# Antibody variants against a bacterial monooxygenase

The target is a bacterial monooxygenase: MITVLVKFKISNELNLKTLKEKFIETSTLYVDVEGLLRKNYIADIEKGYAGGVYTFTKIEFAKKWFDEERIKWITERYSKPEITYFESPVIVDNEKNKIIS

The starting antibody Fv, with VH and VL each numbered sequentially: VH: QVQLVQSGAEVKKPGASVKVSCKGSGYTDRRLFIHWVRQAPGQRLEWIGEIHVKRRFIKYNQKFKGRVTLTVDISASTAYMELSSLRSEDTAVYYCARSIPEGFYYFLDIWGQGTLVTVSS VL: DVVMTQSPLSLPVTPGEPASISCRSSRSHGGISNDPFLNWYLQKPGQSPQLLIYGASNRASGVPDRFSGSGSGTDFTLKISRVEAEDVGVYYCMQGLGGTFTFGQGTKVEIK

Modelled complex:
Amino acid sequence: MITVLVKFKISNELNLKTLKEKFIETSTLYVDVEGLLRKNYIADIEKGYAGGVYTFTKIEFAKKWFDEERIKWITERYSKPEITYFESPVIVDNEKNKIIS
Amino acid sequence: QVQLVQSGAEVKKPGASVKVSCKGSGYTDRRLFIHWVRQAPGQRLEWIGEIHVKRRFIKYNQKFKGRVTLTVDISASTAYMELSSLRSEDTAVYYCARSIPEGFYYFLDIWGQGTLVTVSS
Amino acid sequence: DVVMTQSPLSLPVTPGEPASISCRSSRSHGGISNDPFLNWYLQKPGQSPQLLIYGASNRASGVPDRFSGSGSGTDFTLKISRVEAEDVGVYYCMQGLGGTFTFGQGTKVEIK
């Protein structure tokens, strides 16, 4: 399991309502993406950041998703993202009552 | 060649329901959405809703909430739109259209031939 | 919700001349001019709509290079550099904002 943290600066003209609208607009693009189990859109309006937390089954799916074109698109839409990849060797899933290892 | 073939024209009375079918080839793409769009005589195109074929995630235009139902039979490669409580203003050509998202782009690249639904007393 | 306004609604043209159609959205996405859901469609007489332009400026497969799209934010333009007889029909812009999709009123292009 792989967790990807994506973080980028946002315009100070964006409020939570407007940002949520932009998130919803792109959310359908993530439906059934290969290897993607969950994406949480994240925002910190006070500090002027947004991003996403992604859970992928394998690193190759995560790297395939965050290709050069997608990074360019995020940069043009918001700003240059910071992208950090983590192994997730243990996941506690209280919704499904599972510990995944 | 990808095609969407819709069911034939229908004539209905007010208060009835109509179910329009949209048959394609290869409803196997995991990213596939089927959209429904209508056009009343002399009017603009109006989006009704979308369904993700595999996951069955559905969004409806709020205007049709409670009257429209979108479904899919994957084994038959057929999507359906059912519109209930028909009124005369529901007289329109009903189109299905497909989308497979590409990068961050989302567009309707293949359209069915349209199904005329006439609602008259 | 979003209202899409096209101008003009009727556009009589002479073959070989340029044509320009504008589309304005009632809502901006925070001043950032990248909209992956802004598309242009052509509905020829008696036919289903067909995709011309996606993502504001990208030509769909098989669309001649005389068609071009531009714009950002709330203001978008479709241009035809040299109109041909086969280009007659109704042109629609469509934008997805807030997870729904809205078409403009349409612009009827016809030979005068």

Every structure and every effect on binding described here comes from computational prediction, not from measurement.

## VH CDR-H1 and CDR-H2 at the target's Asp32 loop

Does changing VH arginine 31 to tyrosine leave binding intact? Yes, predicted binding is essentially untouched.

In CDR-H1, Arg31 hydrogen-bonds to the backbone of target Leu29. Tyrosine bonds to the backbone of target Glu34 instead and rests against the neighboring Val33. Elsewhere, VL Phe37 gains contact with target Thr26, while VH Phe33 loses target Val31. The gains and losses appear to cancel, and the starting design remains the reference, the design on which the next mutant is built and against which it is judged.

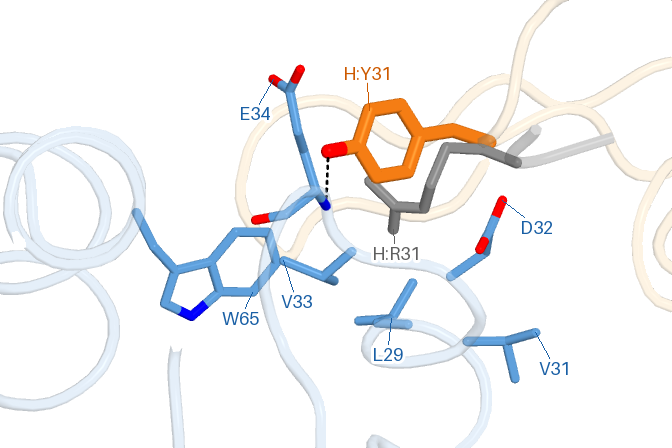
VH arginine 31 (gray) to tyrosine (orange), with target residues in blue, including Leu29, Val33 and Glu34. Only one of the repeated predictions is pictured each time, with dashes for its possible hydrogen bonds; the discussion ignores those that don't recur across predictions.

Does changing VH lysine 54 to arginine improve complementarity with the target? Yes, modelled binding improves.

Lys54, in CDR-H2, already forms a salt bridge with target Asp32. Arginine keeps the bridge and also packs against that aspartate. Its broad, flat guanidinium group probably offers a closer fit with the same positive charge. This mutant becomes the reference.

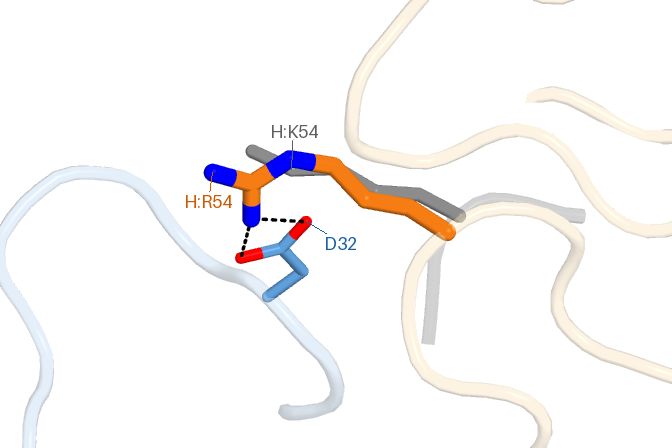
VH lysine 54 to arginine, beside target Asp32.

Does changing VH arginine 54 to histidine leave the antibody's affinity intact? No, predicted affinity drops sharply.

Arg54 supplies both packing and a salt bridge at target Asp32. The histidine mutant cannot be placed reliably on the target, so its contacts are unknown. Histidine is shorter than lysine or arginine and mostly uncharged at neutral pH, which suggests that this position needs reach and a positive charge. Arg54 stays.

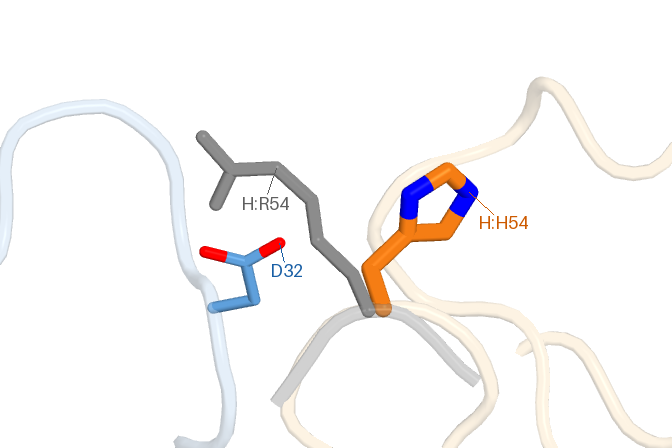
VH arginine 54 to histidine, with target Asp32.

Is the effect of VH arginine 55 to isoleucine on affinity enhancing, neutral or detrimental? Detrimental, according to the prediction.

Arg55 lies against target Val31 and Asp32 and makes its own salt bridge to the aspartate. Isoleucine might suit a valine neighbor, but it cannot pair with a carboxylate. The missing charge is a plausible cause, although the mutant's position is too uncertain to confirm it. The reference keeps Arg55.

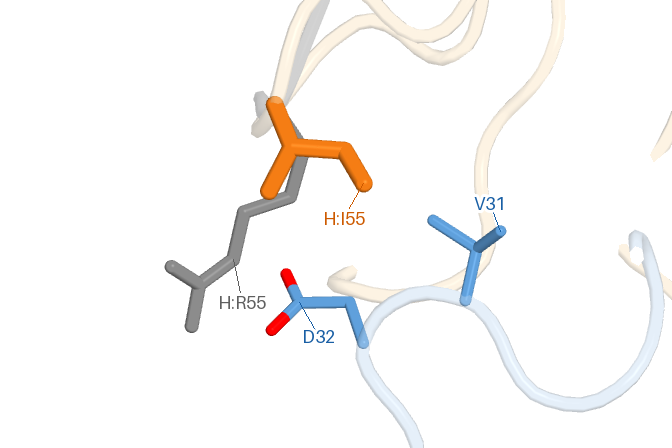
VH arginine 55 to isoleucine, overlaid on the reference pose with target Val31 and Asp32.

## VL CDR-L1 and VH CDR-H2 along the target's helices

In which direction does changing VL isoleucine 32 to leucine shift affinity? In neither; affinity is expected to stay about the same.

In the reference, Ile32 of CDR-L1 only grazes target Glu76 and Arg77. Leucine settles against target Lys22 and Arg77, whose long side chains offer some nonpolar surface. Rearranging a hydrophobic group of the same size seems to matter little here, and the edit is not carried forward.

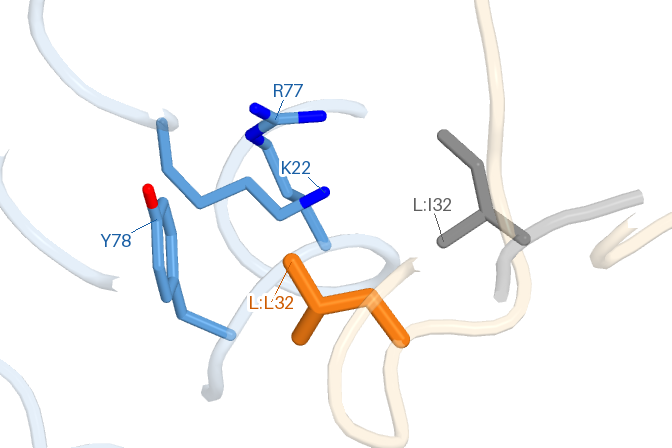
VL isoleucine 32 to leucine, with the reference overlaid on the mutant's pose near target Lys22, Arg77 and Tyr78.

True or false: changing VH lysine 59 to tyrosine strengthens binding. False; predicted binding gets much weaker.

Lys59, in CDR-H2, hydrogen-bonds to target Ser27 and to the backbone of target Ile24. No dependable arrangement of the complex emerges with tyrosine. One possible reading is that a flexible chain tipped with an amine can reach these partners where a rigid ring cannot fit. Lys59 is retained.

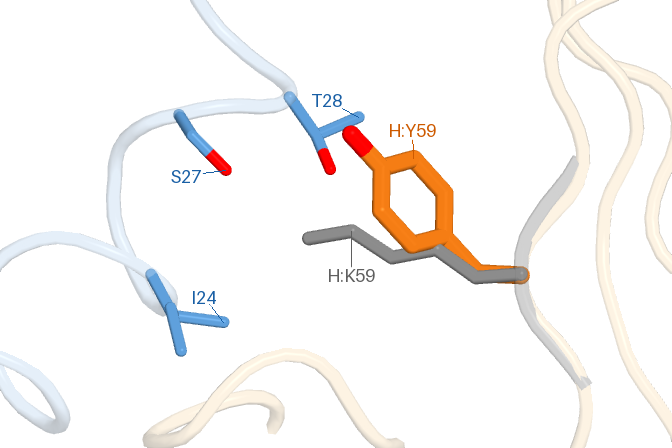
VH lysine 59 to tyrosine, overlaid on the reference pose with target Ile24, Ser27 and Thr28.

## VH CDR-H3 and VL CDR-L3

Does changing VH glycine 103 to phenylalanine leave binding intact? No, it impairs modelled binding.

The backbone of Gly103, in CDR-H3, hydrogen-bonds to target Arg70. Phenylalanine gives up that bond and leans on target Glu69. Packing also disappears between VH Arg30 and target Glu34, and between VL Leu97 and target Glu25. A nonpolar ring may suit this charged patch poorly and nudge the rest of the interface. The reference is unchanged.

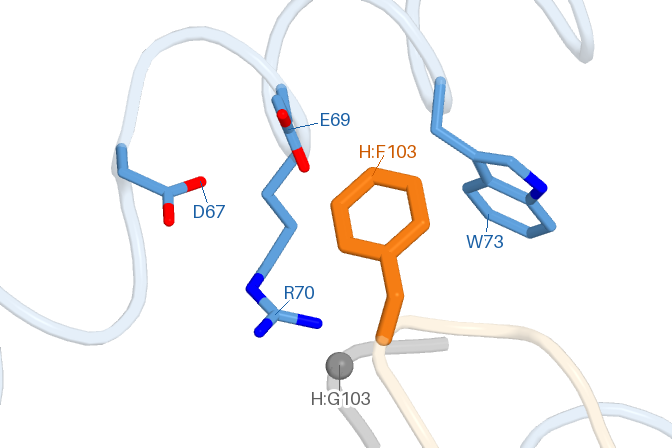
VH glycine 103 to phenylalanine, among target Asp67, Glu69, Arg70 and Trp73.

Does changing VL glycine 99 to aspartate improve complementarity at the interface? No, computed binding is about the same.

Gly99, in CDR-L3, just brushes target Glu25, and aspartate makes similarly faint contact with target Ile24. The new carboxylate finds no salt bridge or hydrogen bond on the target, so it probably lies too far out to matter. The reference keeps glycine.

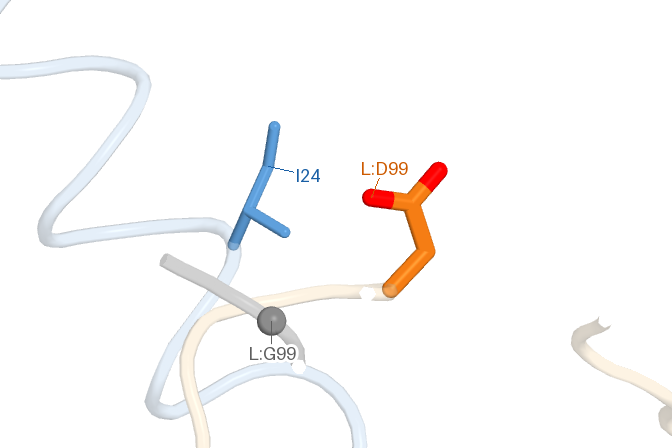
VL glycine 99 to aspartate, near target Ile24.

Does changing VH glycine 103 to arginine leave affinity where it is? No, predicted affinity actually increases.

Arginine preserves glycine's backbone hydrogen bond to target Arg70, and adds a salt bridge with target Asp67 and a hydrogen bond to the backbone of target Trp65. These polar contacts, which phenylalanine does not make, seem to outweigh the nearby positive charge of target Arg70.

Other contacts shift too. VH Arg31 gains a bond to the backbone of target Val31 and contact with target Val33, VH Phe104 trades target Leu29 for Glu69, and VH Arg55 loses target Val31. This mutant becomes the reference, carrying VH Arg54 and Arg103.

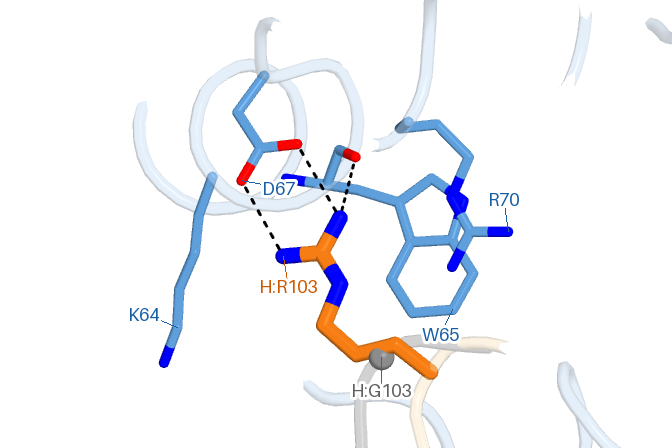
VH glycine 103 to arginine, with target Lys64, Trp65, Asp67 and Arg70.

How would you classify VH tyrosine 105 to asparagine: enhancing, neutral or detrimental? Detrimental to predicted affinity.

Both residues only skim target Leu29, so their direct contacts do not explain the result. Farther away, VH Arg31 loses its bond to the backbone of target Val31 and its contact with target Val33. The tyrosine may help support the binding loops, and it stays in the reference.

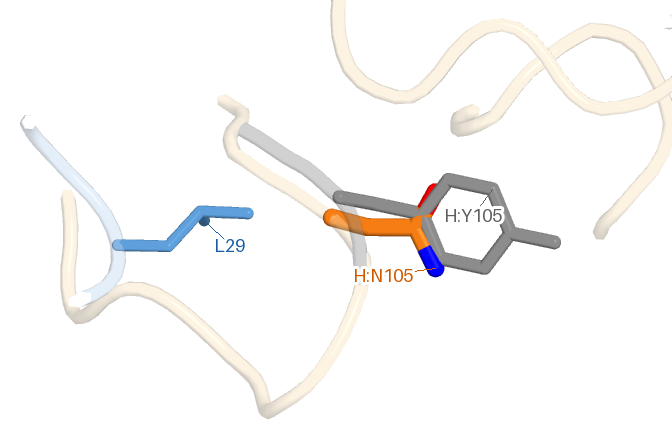
VH tyrosine 105 to asparagine, beside target Leu29.

Which way does changing VH phenylalanine 104 to tryptophan move affinity? Neither way; it is predicted to hold roughly steady.

Either ring sits against target Glu69, Arg70 and Trp73, so the larger one finds no additional partner. Next door, VH Arg103 loses its bond to the backbone of target Trp65 but also moves clear of the like charge on target Arg70, perhaps an even trade. Phe104 stays.

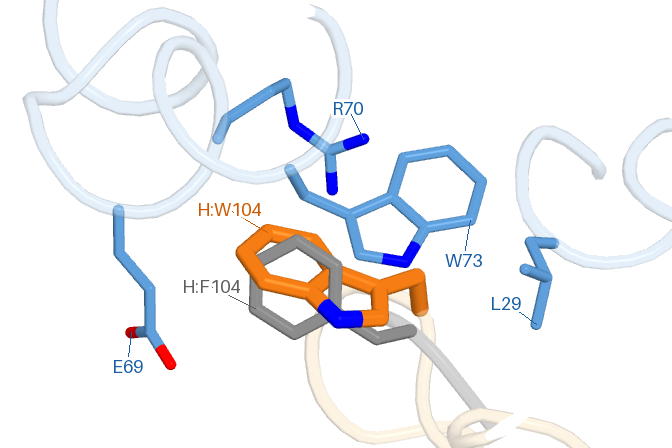
VH phenylalanine 104 to tryptophan, with target Leu29, Glu69, Arg70 and Trp73.

True or false: changing VH arginine 103 to tryptophan strengthens binding. False; modelled binding is far weaker.

Arg103 bonds with target Trp65, Asp67 and Arg70. The mutant's placement is too doubtful for its contacts to be read, but tryptophan cannot form the salt bridge to the aspartate. Together with the phenylalanine result, this suggests that the site favors a flexible, positive side chain and tolerates bulky aromatic rings poorly. Arg103 is kept.

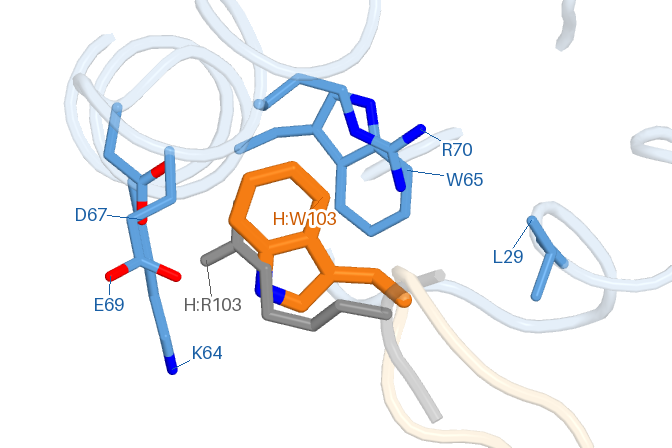
VH arginine 103 to tryptophan, with target residues including Trp65, Asp67, Glu69 and Arg70.

## VL around target Lys22 and Glu25

Does changing VL glycine 96 to leucine leave binding intact? Yes, and it is predicted to improve it.

Gly96, in CDR-L3, hardly reaches target Glu25, whereas leucine packs against it. VL Ile32 also gains contact with target Leu14 and Lys22. In exchange, VH Arg31 loses target Val33, and VH Arg103 loses its hydrogen bonds to target Trp65 and Arg70. Leucine probably fills space beside the glutamate's nonpolar stem, with closer VL packing outweighing the VH losses. This mutant becomes the reference.

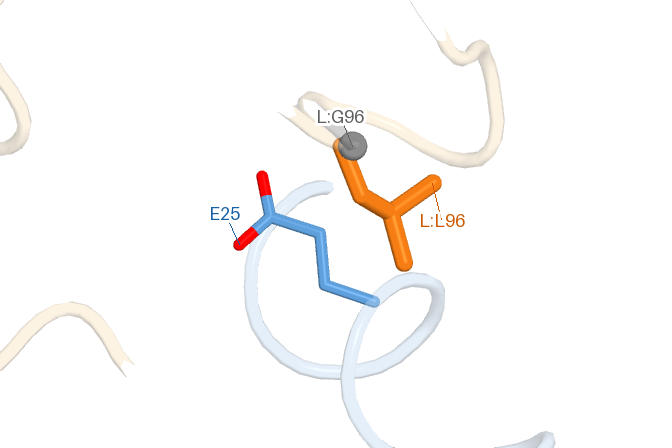
VL glycine 96 to leucine, beside target Glu25.

Does changing VL histidine 29 to aspartate improve complementarity with the target? No, predicted binding is essentially unchanged.

His29, in CDR-L1, rests against target Lys22. Aspartate keeps that contact and adds a salt bridge to the lysine, but it also brings negative charge close to target Glu21 and Glu25. Attraction and repulsion likely offset each other, a reminder to judge a salt bridge together with its neighbors. His29 stays.

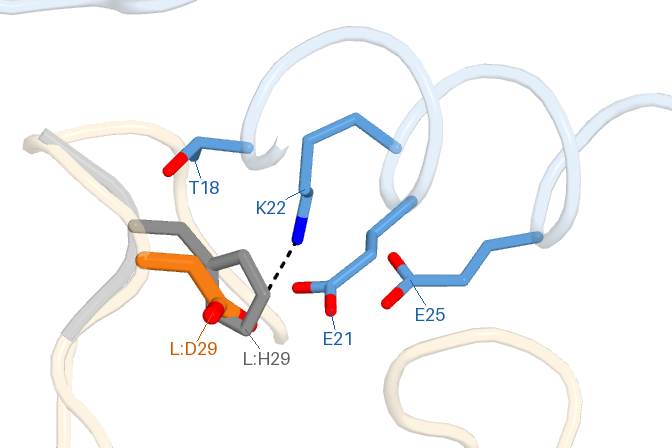
VL histidine 29 to aspartate, among target Thr18, Glu21, Lys22 and Glu25.

## VH CDR-H3 against the target's Trp73 helix

Does changing VH phenylalanine 104 to valine leave affinity intact? No, computed affinity drops.

Phe104 spans target Glu69, Arg70 and Trp73, while valine reaches only the latter two. VL Ile32 also loses target Leu14 and Lys22. There are gains: VH Lys59 bonds to the backbone of target Ile24, and VH Arg103 packs against target Glu69 and recovers its backbone bond to target Arg70, with their charges no longer close. These apparently fail to compensate. Since tryptophan is tolerated here, the position probably needs a broad side chain such as an aromatic ring. Phe104 remains.

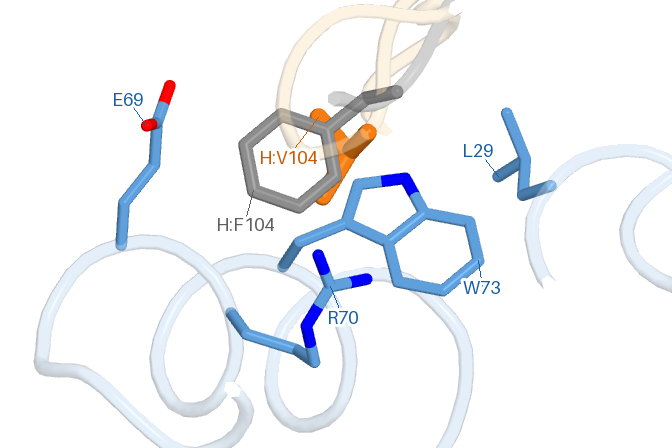
VH phenylalanine 104 to valine, with target Leu29, Glu69, Arg70 and Trp73.

## The whole interface

The best design combines VH lysine 54 to arginine, VH glycine 103 to arginine and VL glycine 96 to leucine. It is predicted to bind far better than the starting design, with moderate confidence in the modelled interface.

Its sequence: VH: QVQLVQSGAEVKKPGASVKVSCKGSGYTDRRLFIHWVRQAPGQRLEWIGEIHVRRRFIKYNQKFKGRVTLTVDISASTAYMELSSLRSEDTAVYYCARSIPERFYYFLDIWGQGTLVTVSS VL: DVVMTQSPLSLPVTPGEPASISCRSSRSHGGISNDPFLNWYLQKPGQSPQLLIYGASNRASGVPDRFSGSGSGTDFTLKISRVEAEDVGVYYCMQLLGGTFTFGQGTKVEIK

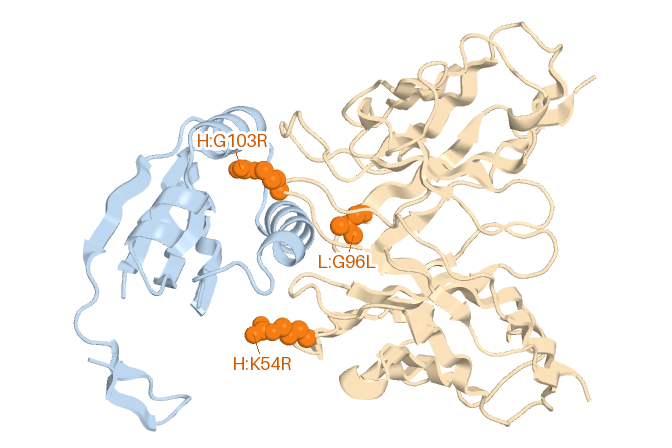
The final complex, with the target in pale blue, the antibody in pale orange and the side chains that differ from the start as orange spheres.

What does this target want from a binder? The predictions favor long, positive side chains facing its acidic residues. VH Arg30, Arg54 and Arg55 converge on target Asp32, VH Arg103 pairs with target Asp67 and Glu69 in the final model, and VL Arg27 meets target Glu21. They also favor a flexible hydrogen-bond donor at VH 59, where lysine ends up bonded to target Thr28.

For packing, the predictions favor an aromatic ring at VH 104 against the target's Trp73 helix, and leucine over glycine at VL 96 against target Glu25. VH Phe33 and Phe57 cover target Val31, and VL Phe37 covers target Leu29, although these rings, like VH Arg30 and VL Arg27, are not tested by any edit.

The predictions argue against removing the positive charge at VH 54 or 55, placing aromatic rings at VH 59 or 103, and shrinking VH 104 to valine or VH 105 to asparagine. The edits tried at VH 31 and at VL 29, 32 and 99 make little predicted difference, so a new contact alone is no guarantee of a better design.